# Designing a minibinder against a gamma-crystallin surface

An exposed beta strand poses a double chemical problem: its backbone offers hydrogen bonds that require precise alignment, while the side chains around it must be accommodated too. On this gamma-crystallin M2-like protein from Clupeocephala, many of those neighbors were aromatic or otherwise nonpolar. All structures and binding effects described here were computed, and none was measured in a laboratory.

Target sequence: MGKIIFYEGRNFQGRHWECSSDCMDTFRHFNCCNSIRVSGGHWVAYEKPYYMGYQYILGPGEYPDYHCWMGFNNCIRSCQMFPPVLRQVIA

Starting 90-residue minibinder: MEKLKVRLKTKDGDMIVNVPVESPEDFETMVEILAYAYEKKGVDKESFINFLKMAINVGKELIKKGKDSPETKKNLKELEKLLKKLEKEQ

The predicted pose of the binder on its target:
């Protein structure tokens, strides 16, 4: 199971928070996000809480500043694991 | 590491994709993201077709370099069918 790591500073500096599950509001853990590491899996990072706003799908690797994920600002307020491998039939 | 960076326009906020493009597993992930975006409502058709074309090129380059998997060829054919379908509907 992969993880996503949010850093408050650029180039993986400052306070960080490691996440391995869905989080509907990251504000309890960090106030801004200026770099990200994805150790495995794929993640959706959202601009706003509750999985709203701009959606950044991030594959494994390093993102040393928010321009590296084409972010409009340093705001990340929710995140979730990219959807399950198996698709469900939805009527 | 080099990543494919693509913006998919949607009415409720853009989907911005940042994924590596070096392995057959990376290609499979692109296929999964395309399927996810195809199911979402409000994704701009033109930007989706652009991403689809880029993914097809990634799959083709992997095959040329001998870096493909059995799933690469199968999934590439499905993406090409989808592209033809969507271009007919334009």
């Amino acid at each position: 199971m992969g993880k996503i790591i949010f850093y408050e500073g650029r180039n993986f500096q400052g306070r960080h928070w490691e996440c391995s599950s869905d989080c509907m509001d990251t504000f309890r853990h960090f106030n801004c996000c200026n770099s990200i590491r994805v150790s495995g899996g794929h993640w959706v990072a959202y601009e706003k809480p509750y999985y709203m706003g701009y959606q950044y799908i991030l594959g494994p690797g390093e993102y040393p500043d928010y321009h590296c994920w084409m972010g409009f600002n340093n705001c990340i307020r929710s995140c979730q694991m990219f959807p399950p491998v198996l698709r469900q039939v939805i009527a | 590491m080099e990543k494919l960076k693509v913006r998919l326009k949607t009415k409720d906020g853009d989907m911005i994709v940042n994924v590596p493009v070096e392995s057959p597993e990376d290609f499979e992930t692109m296929v999964e993201i395309l399927a996810y975006a195809y199911e979402k409502k409000g994704v701009d058709k033109e930007s989706f077709i652009n991403f689809l074309k880029m993914a097809i090129n990634v799959g083709k380059e992997l095959i040329k370099k001998g870096k493909d998997s059995p799933e690469t060829k199968k999934n590439l054919k499905e993406l090409e069918k989808l592209l033809k379908k969507l271009e007919k509907e334009q």

The binder's second strand paired with the target's strand from Gln55 to Gly59, flanked by the binder's first strand and first helix. Each variant was made from, and compared with, the baseline, meaning the best design up to that point.

## The paired strand and the adjoining helix

The first variant changed binder Val17 to Leu, at a second-strand position that only grazed target Ile57. Predicted affinity fell. Leucine rested more fully against Ile57, but it favors strands less than valine does, which may have outweighed the contact.

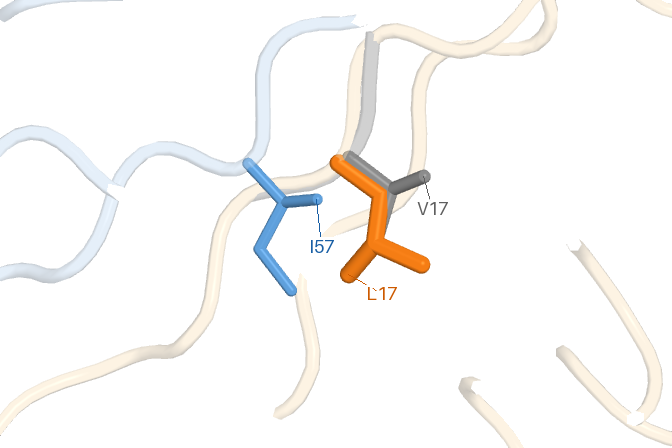
Val17 to Leu beside target Ile57, with the old side chain gray, the new one orange and target residues blue. Only one of the repeated predictions is pictured each time, with dashes for its possible hydrogen bonds; some don't hold up in repeat predictions, and the text doesn't count them.

In the helix, binder Ile33 lay against target Ile57 and Phe82. With Ile33 to Asn, the variant underperformed severely in silico. No reliable binding arrangement emerged, plausibly because a polar amide was a poor match for this hydrophobic patch.

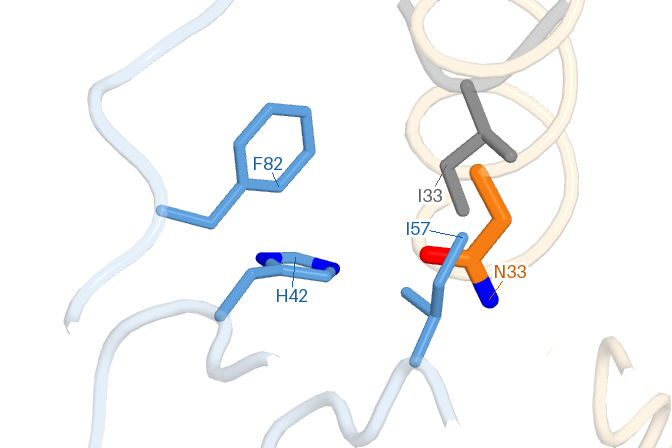
Ile33 to Asn, with target His42, Ile57 and Phe82.

Next came Thr29 to Val, a helical turn away, where the binder's threonine touched target His42. Predicted affinity rose, and the variant became the baseline. Valine kept the contact with a similar shape, so exchanging a hydroxyl for a methyl probably lowered the cost of shedding water.

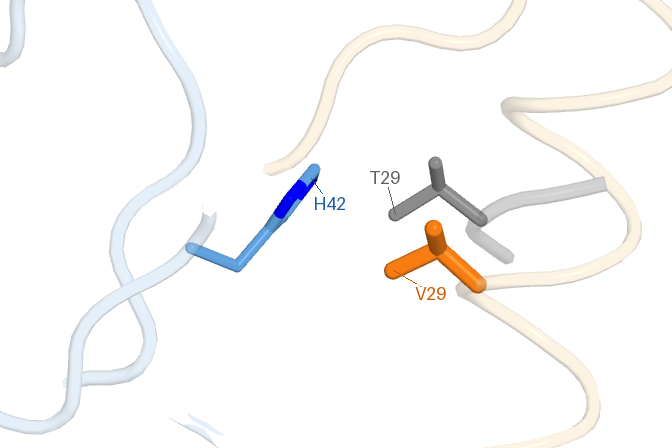
Thr29 to Val beside target His42.

One variant combined Ile16 to Asp with Tyr36 to Phe. Binder Ile16 formed backbone hydrogen bonds with target Gln55 and Ile57 and lay against Tyr56, Met70 and Phe72, while binder Tyr36 touched target Phe82. Predicted affinity decreased sharply. The strand pairing and Phe82 contact survived, but Asp16 did not reach Phe72. Placing a carboxylate among nonpolar groups was a likely cost, although the two replacements could not be separated.

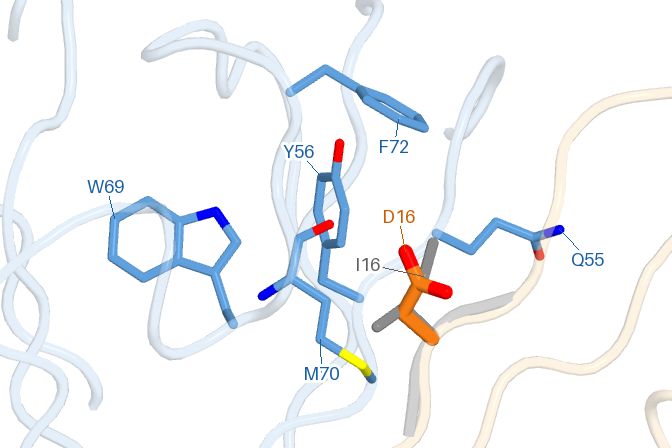
Ile16 to Asp, with target Gln55, Tyr56, Trp69, Met70 and Phe72.

Binder Asn18 paired with the backbone of target Ile57 and Gly59, touched Leu58, and hydrogen-bonded to Tyr63 and the Trp69 backbone. Changing Asn18 to Tyr was expected to reduce affinity. Tyrosine preserved the pairing and contacted target Tyr63 and Cys68, but lost the other hydrogen bonds, suggesting that the compact amide fitted this niche better.

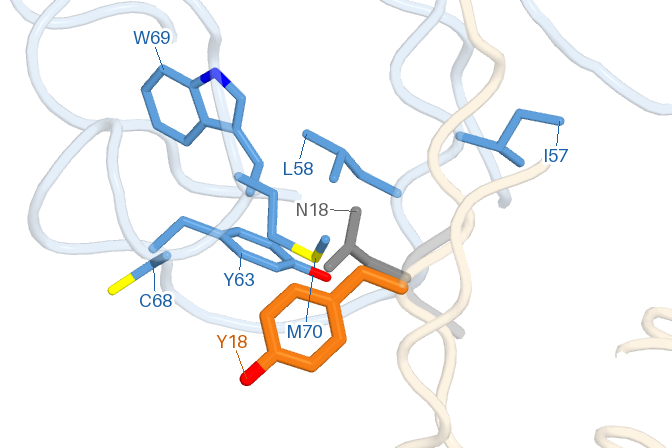
Asn18 to Tyr, with target Ile57, Leu58, Tyr63, Cys68, Trp69 and Met70.

Ile33 to Phe and Tyr36 to Gln were made together in the binder's helix, where both original residues touched target Phe82 and Ile33 also met Ile57. Predicted affinity fell steeply. The new side chains kept those partners, so the contacts explained little. Crowding at position 33 or the loss of the ring at 36 could have been responsible.

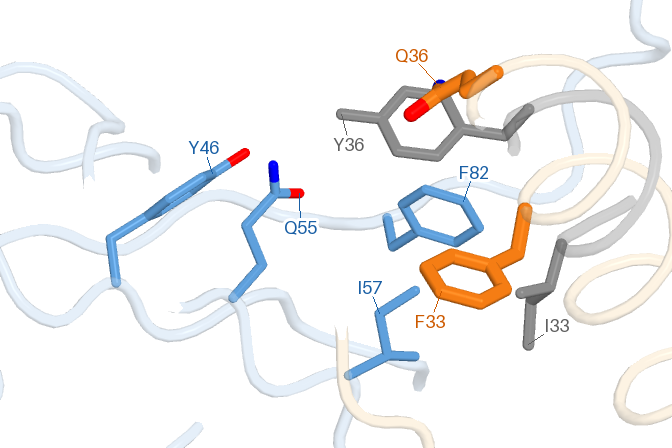
Ile33 to Phe and Tyr36 to Gln, with target Tyr46, Gln55, Ile57 and Phe82.

Back on the second strand, binder Met15 rested against target Gln55. The replacement Met15 to Arg caused a large decrease in predicted affinity. The complex could not be modelled with confidence, perhaps because arginine brought a charge close to the nonpolar patch around target Ile57.

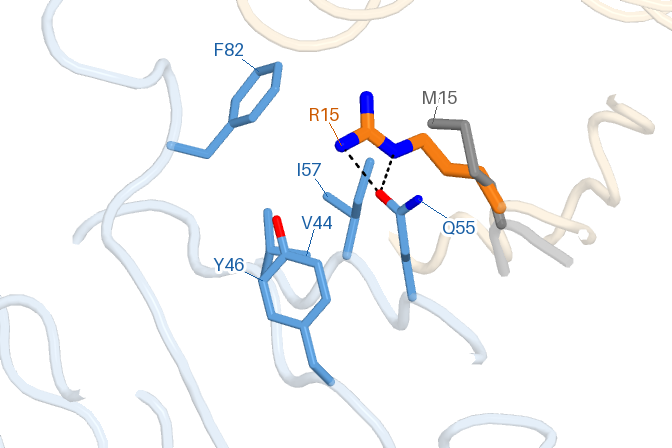
Met15 to Arg, with target Val44, Tyr46, Gln55, Ile57 and Phe82.

## Around the target's Pro60 turn

On the binder's first strand, Lys3 hydrogen-bonded to target Tyr63. The Lys3 to Arg variant outperformed the baseline in silico and took its place. Arginine retained that bond and added one to the backbone of target Pro60, probably because its broad guanidinium group could bridge both. Nearby contacts shifted too: binder Asn18 bonded to the target Cys68 backbone, and binder Lys5 let go of it.

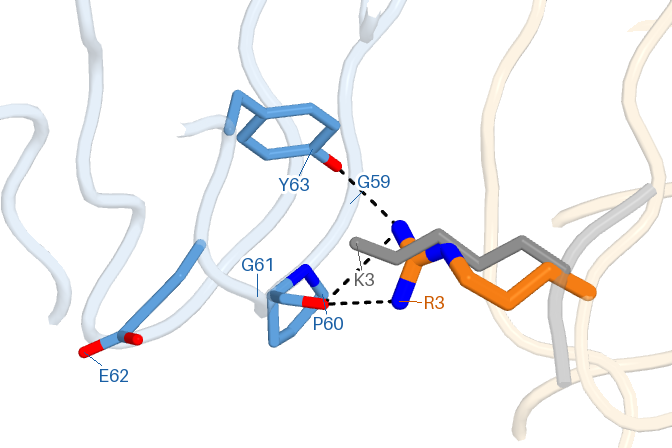
Lys3 to Arg, with target Gly59, Pro60, Gly61, Glu62 and Tyr63.

Asn18 to Ser was then coupled with Val19 to His. Binder Asn18 bonded to target Ile57, Gly59, Tyr63 and Cys68, and binder Val19 touched target His42. Predicted affinity dropped substantially. His19 gained a hydrogen bond to His42, but Ser18 kept only the Ile57 pairing, and binder Pro20 left target Gly59 and Pro60. Either replacement may have loosened this end of the strand.

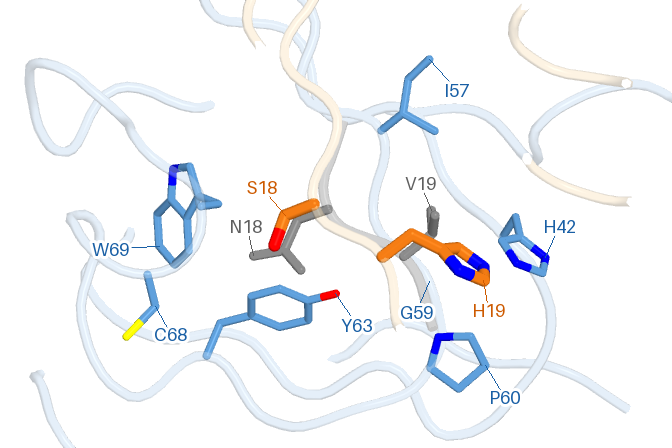
Asn18 to Ser and Val19 to His, with target His42, Ile57, Gly59, Pro60, Tyr63, Cys68 and Trp69.

## The Tyr54 and Met70 side

Binder Gly13, in the loop before the second strand, lightly brushed target Gly53 and Tyr54. Gly13 to Met underperformed in silico. Methionine made fuller contact with both, but binder Asp14 lost its backbone bond to target Gln55. The loop may have needed glycine's flexibility to align the strand.

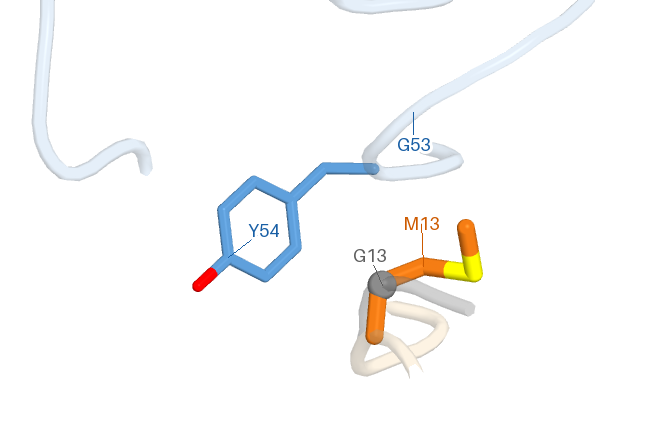
Gly13 to Met beside target Gly53 and Tyr54.

Another variant carried Arg7 to Glu and Lys40 to Ser. Binder Arg7, on the first strand, bonded to the backbone of target Met70, while Lys40, in a binder loop, skimmed target Gln55. Predicted affinity decreased. Glu7 scarcely reached Met70, and Ser40 made no lasting contact. Glutamate cannot donate a hydrogen bond to a backbone carbonyl, which offered one possible explanation.

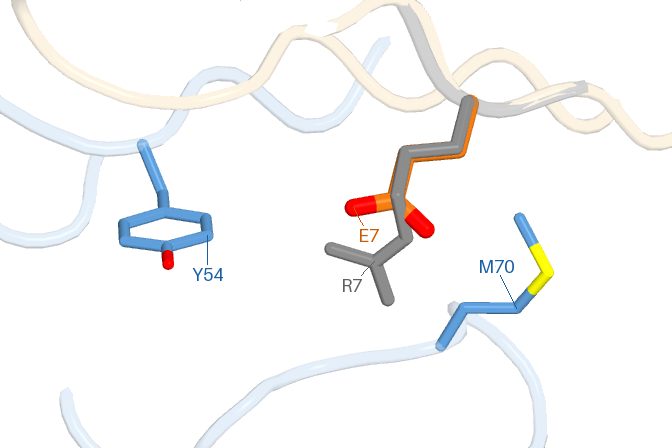
Arg7 to Glu, with target Tyr54 and Met70.

Ile16 to Glu was tested alone, at the binder position that paired with target Gln55 and Ile57 and touched Tyr56 and Met70. It was expected to reduce affinity greatly. Those contacts all persisted, though binder Tyr36 lost touch with target Pro84. Together with the aspartate variant, this suggested a heavy penalty for partly burying a negative charge here.

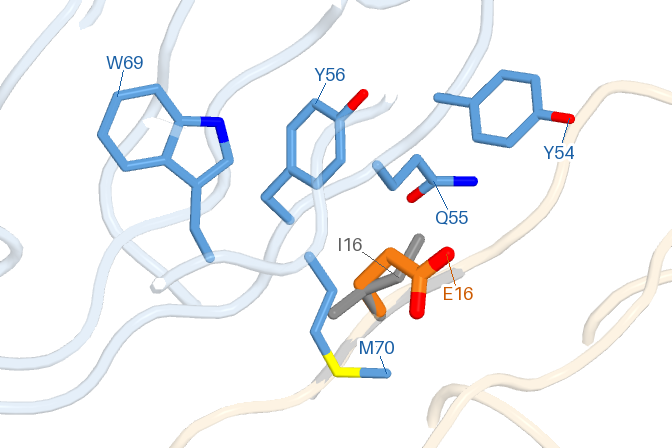
Ile16 to Glu, with target Tyr54, Gln55, Tyr56, Trp69 and Met70.

## The hydrophobic patches and their margins

Ile33 to Leu moved the branch point of the binder side chain facing target Ile57 and Phe82. Predicted affinity fell. Leucine reached both, but binder Tyr36 lost contact with Ile57. Hydrophobicity alone was apparently insufficient, and isoleucine's shape seemed to matter.

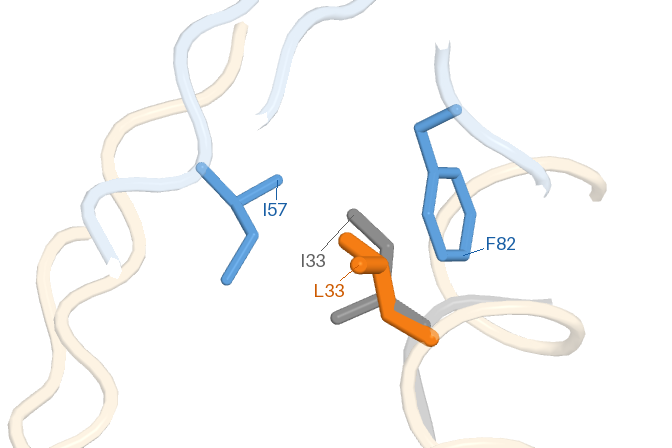
Ile33 to Leu, with target Ile57 and Phe82.

Ile16 to Val was accompanied by Glu39 to Lys. Binder Ile16 still lay against target Tyr56 and Met70, whereas Glu39, in the helix, had no regular target partner. Predicted affinity increased, and both replacements entered the baseline. Val16 kept the same contacts and strand pairing, and Lys39 also stayed clear of the target. The contacts did not explain the gain, although valine preserved the nonpolar, strand-favoring character of position 16.

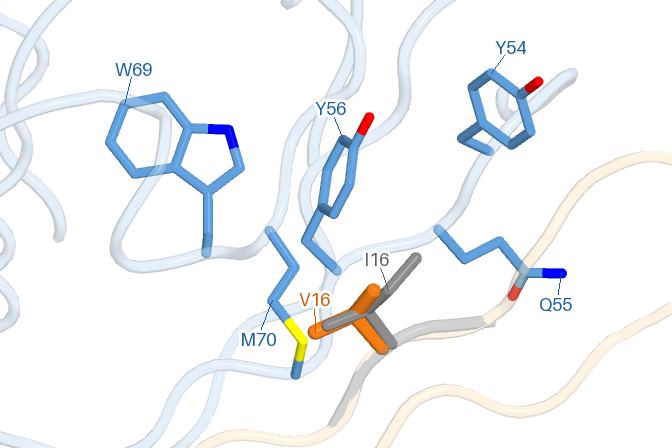
Ile16 to Val, with target Tyr54, Gln55, Tyr56, Trp69 and Met70.

The reversal Arg3 to Lys was combined with Val19 to Ile. Binder Arg3 bridged target Pro60 and Tyr63, and binder Val19 rested on target His42. The variant underperformed in silico by a wide margin. Lys3 bonded to the target Glu62 backbone instead and merely touched Tyr63, while Ile19 only grazed His42, Ile57 and Gly59. Losing arginine probably contributed, given its earlier benefit, but isoleucine may also have disturbed the fit.

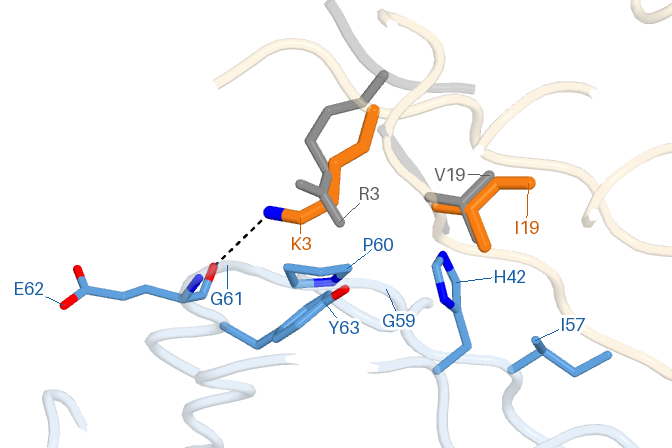
Arg3 to Lys and Val19 to Ile, with target His42, Ile57, Gly59, Pro60, Gly61, Glu62 and Tyr63.

Asp14 to Ser was joined with Lys40 to Leu. Binder Asp14 paired with target Gln55 through its backbone, and binder Lys40 made glancing contact with the same residue. Predicted affinity rose, making this the new baseline. Both interactions remained, while binder Arg7 regained contact with target Phe72 and binder Val17 lost Ile57. Removing charges at the margin may have eased desolvation, but neither replacement could be credited alone.

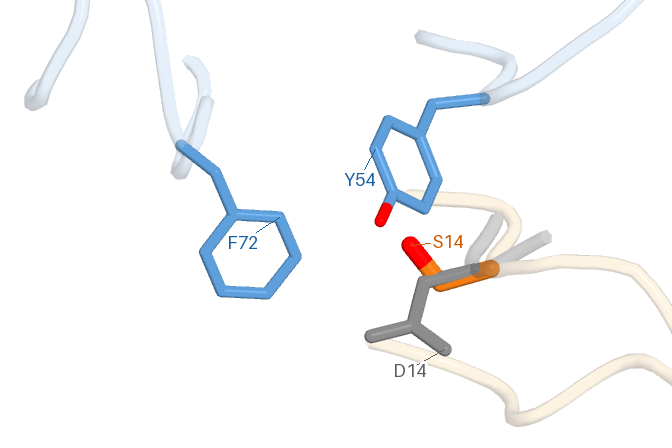
Asp14 to Ser, with target Tyr54 and Phe72.

## What this target wanted from a binder

That last variant was the best overall, carrying Lys3 to Arg, Asp14 to Ser, Ile16 to Val, Thr29 to Val, Glu39 to Lys and Lys40 to Leu. Its interface was modelled with confidence, and it far outperformed the starting design in silico.

Final sequence: MERLKVRLKTKDGSMVVNVPVESPEDFEVMVEILAYAYKLKGVDKESFINFLKMAINVGKELIKKGKDSPETKKNLKELEKLLKKLEKEQ

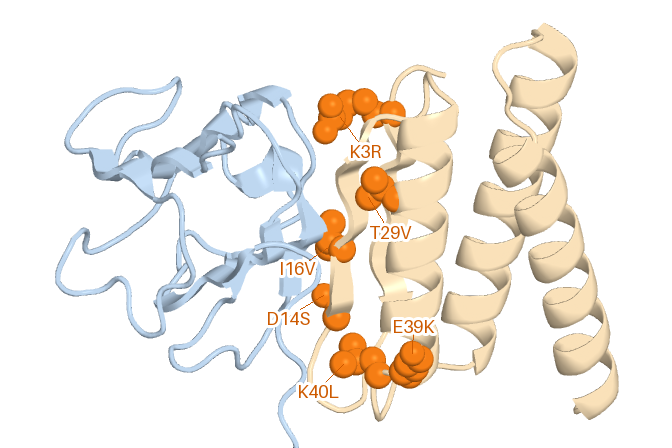
The whole final complex, with the target pale blue, the binder pale orange and side chains that differ from the start as orange spheres.

The predictions favored an intact pairing of binder positions 14, 16 and 18 with target Gln55, Ile57 and Gly59, preceded by glycine at 13. Along that strand they favored methionine at 15, a branched nonpolar residue at 16 against target Tyr56 and Met70, asparagine at 18, and valines at 17 and 19. In the helix, the best design placed Val29 against target His42, and Ile33 and Tyr36 against target Ile57 and Phe82. Arginines at binder positions 3 and 7 supplied hydrogen bonds to the target's backbone on the flank.

The predictions argued against acidic residues at 16, arginine at 15, and polar or differently shaped side chains at 33. They also disfavored larger side chains that added contact at the expense of existing hydrogen bonds.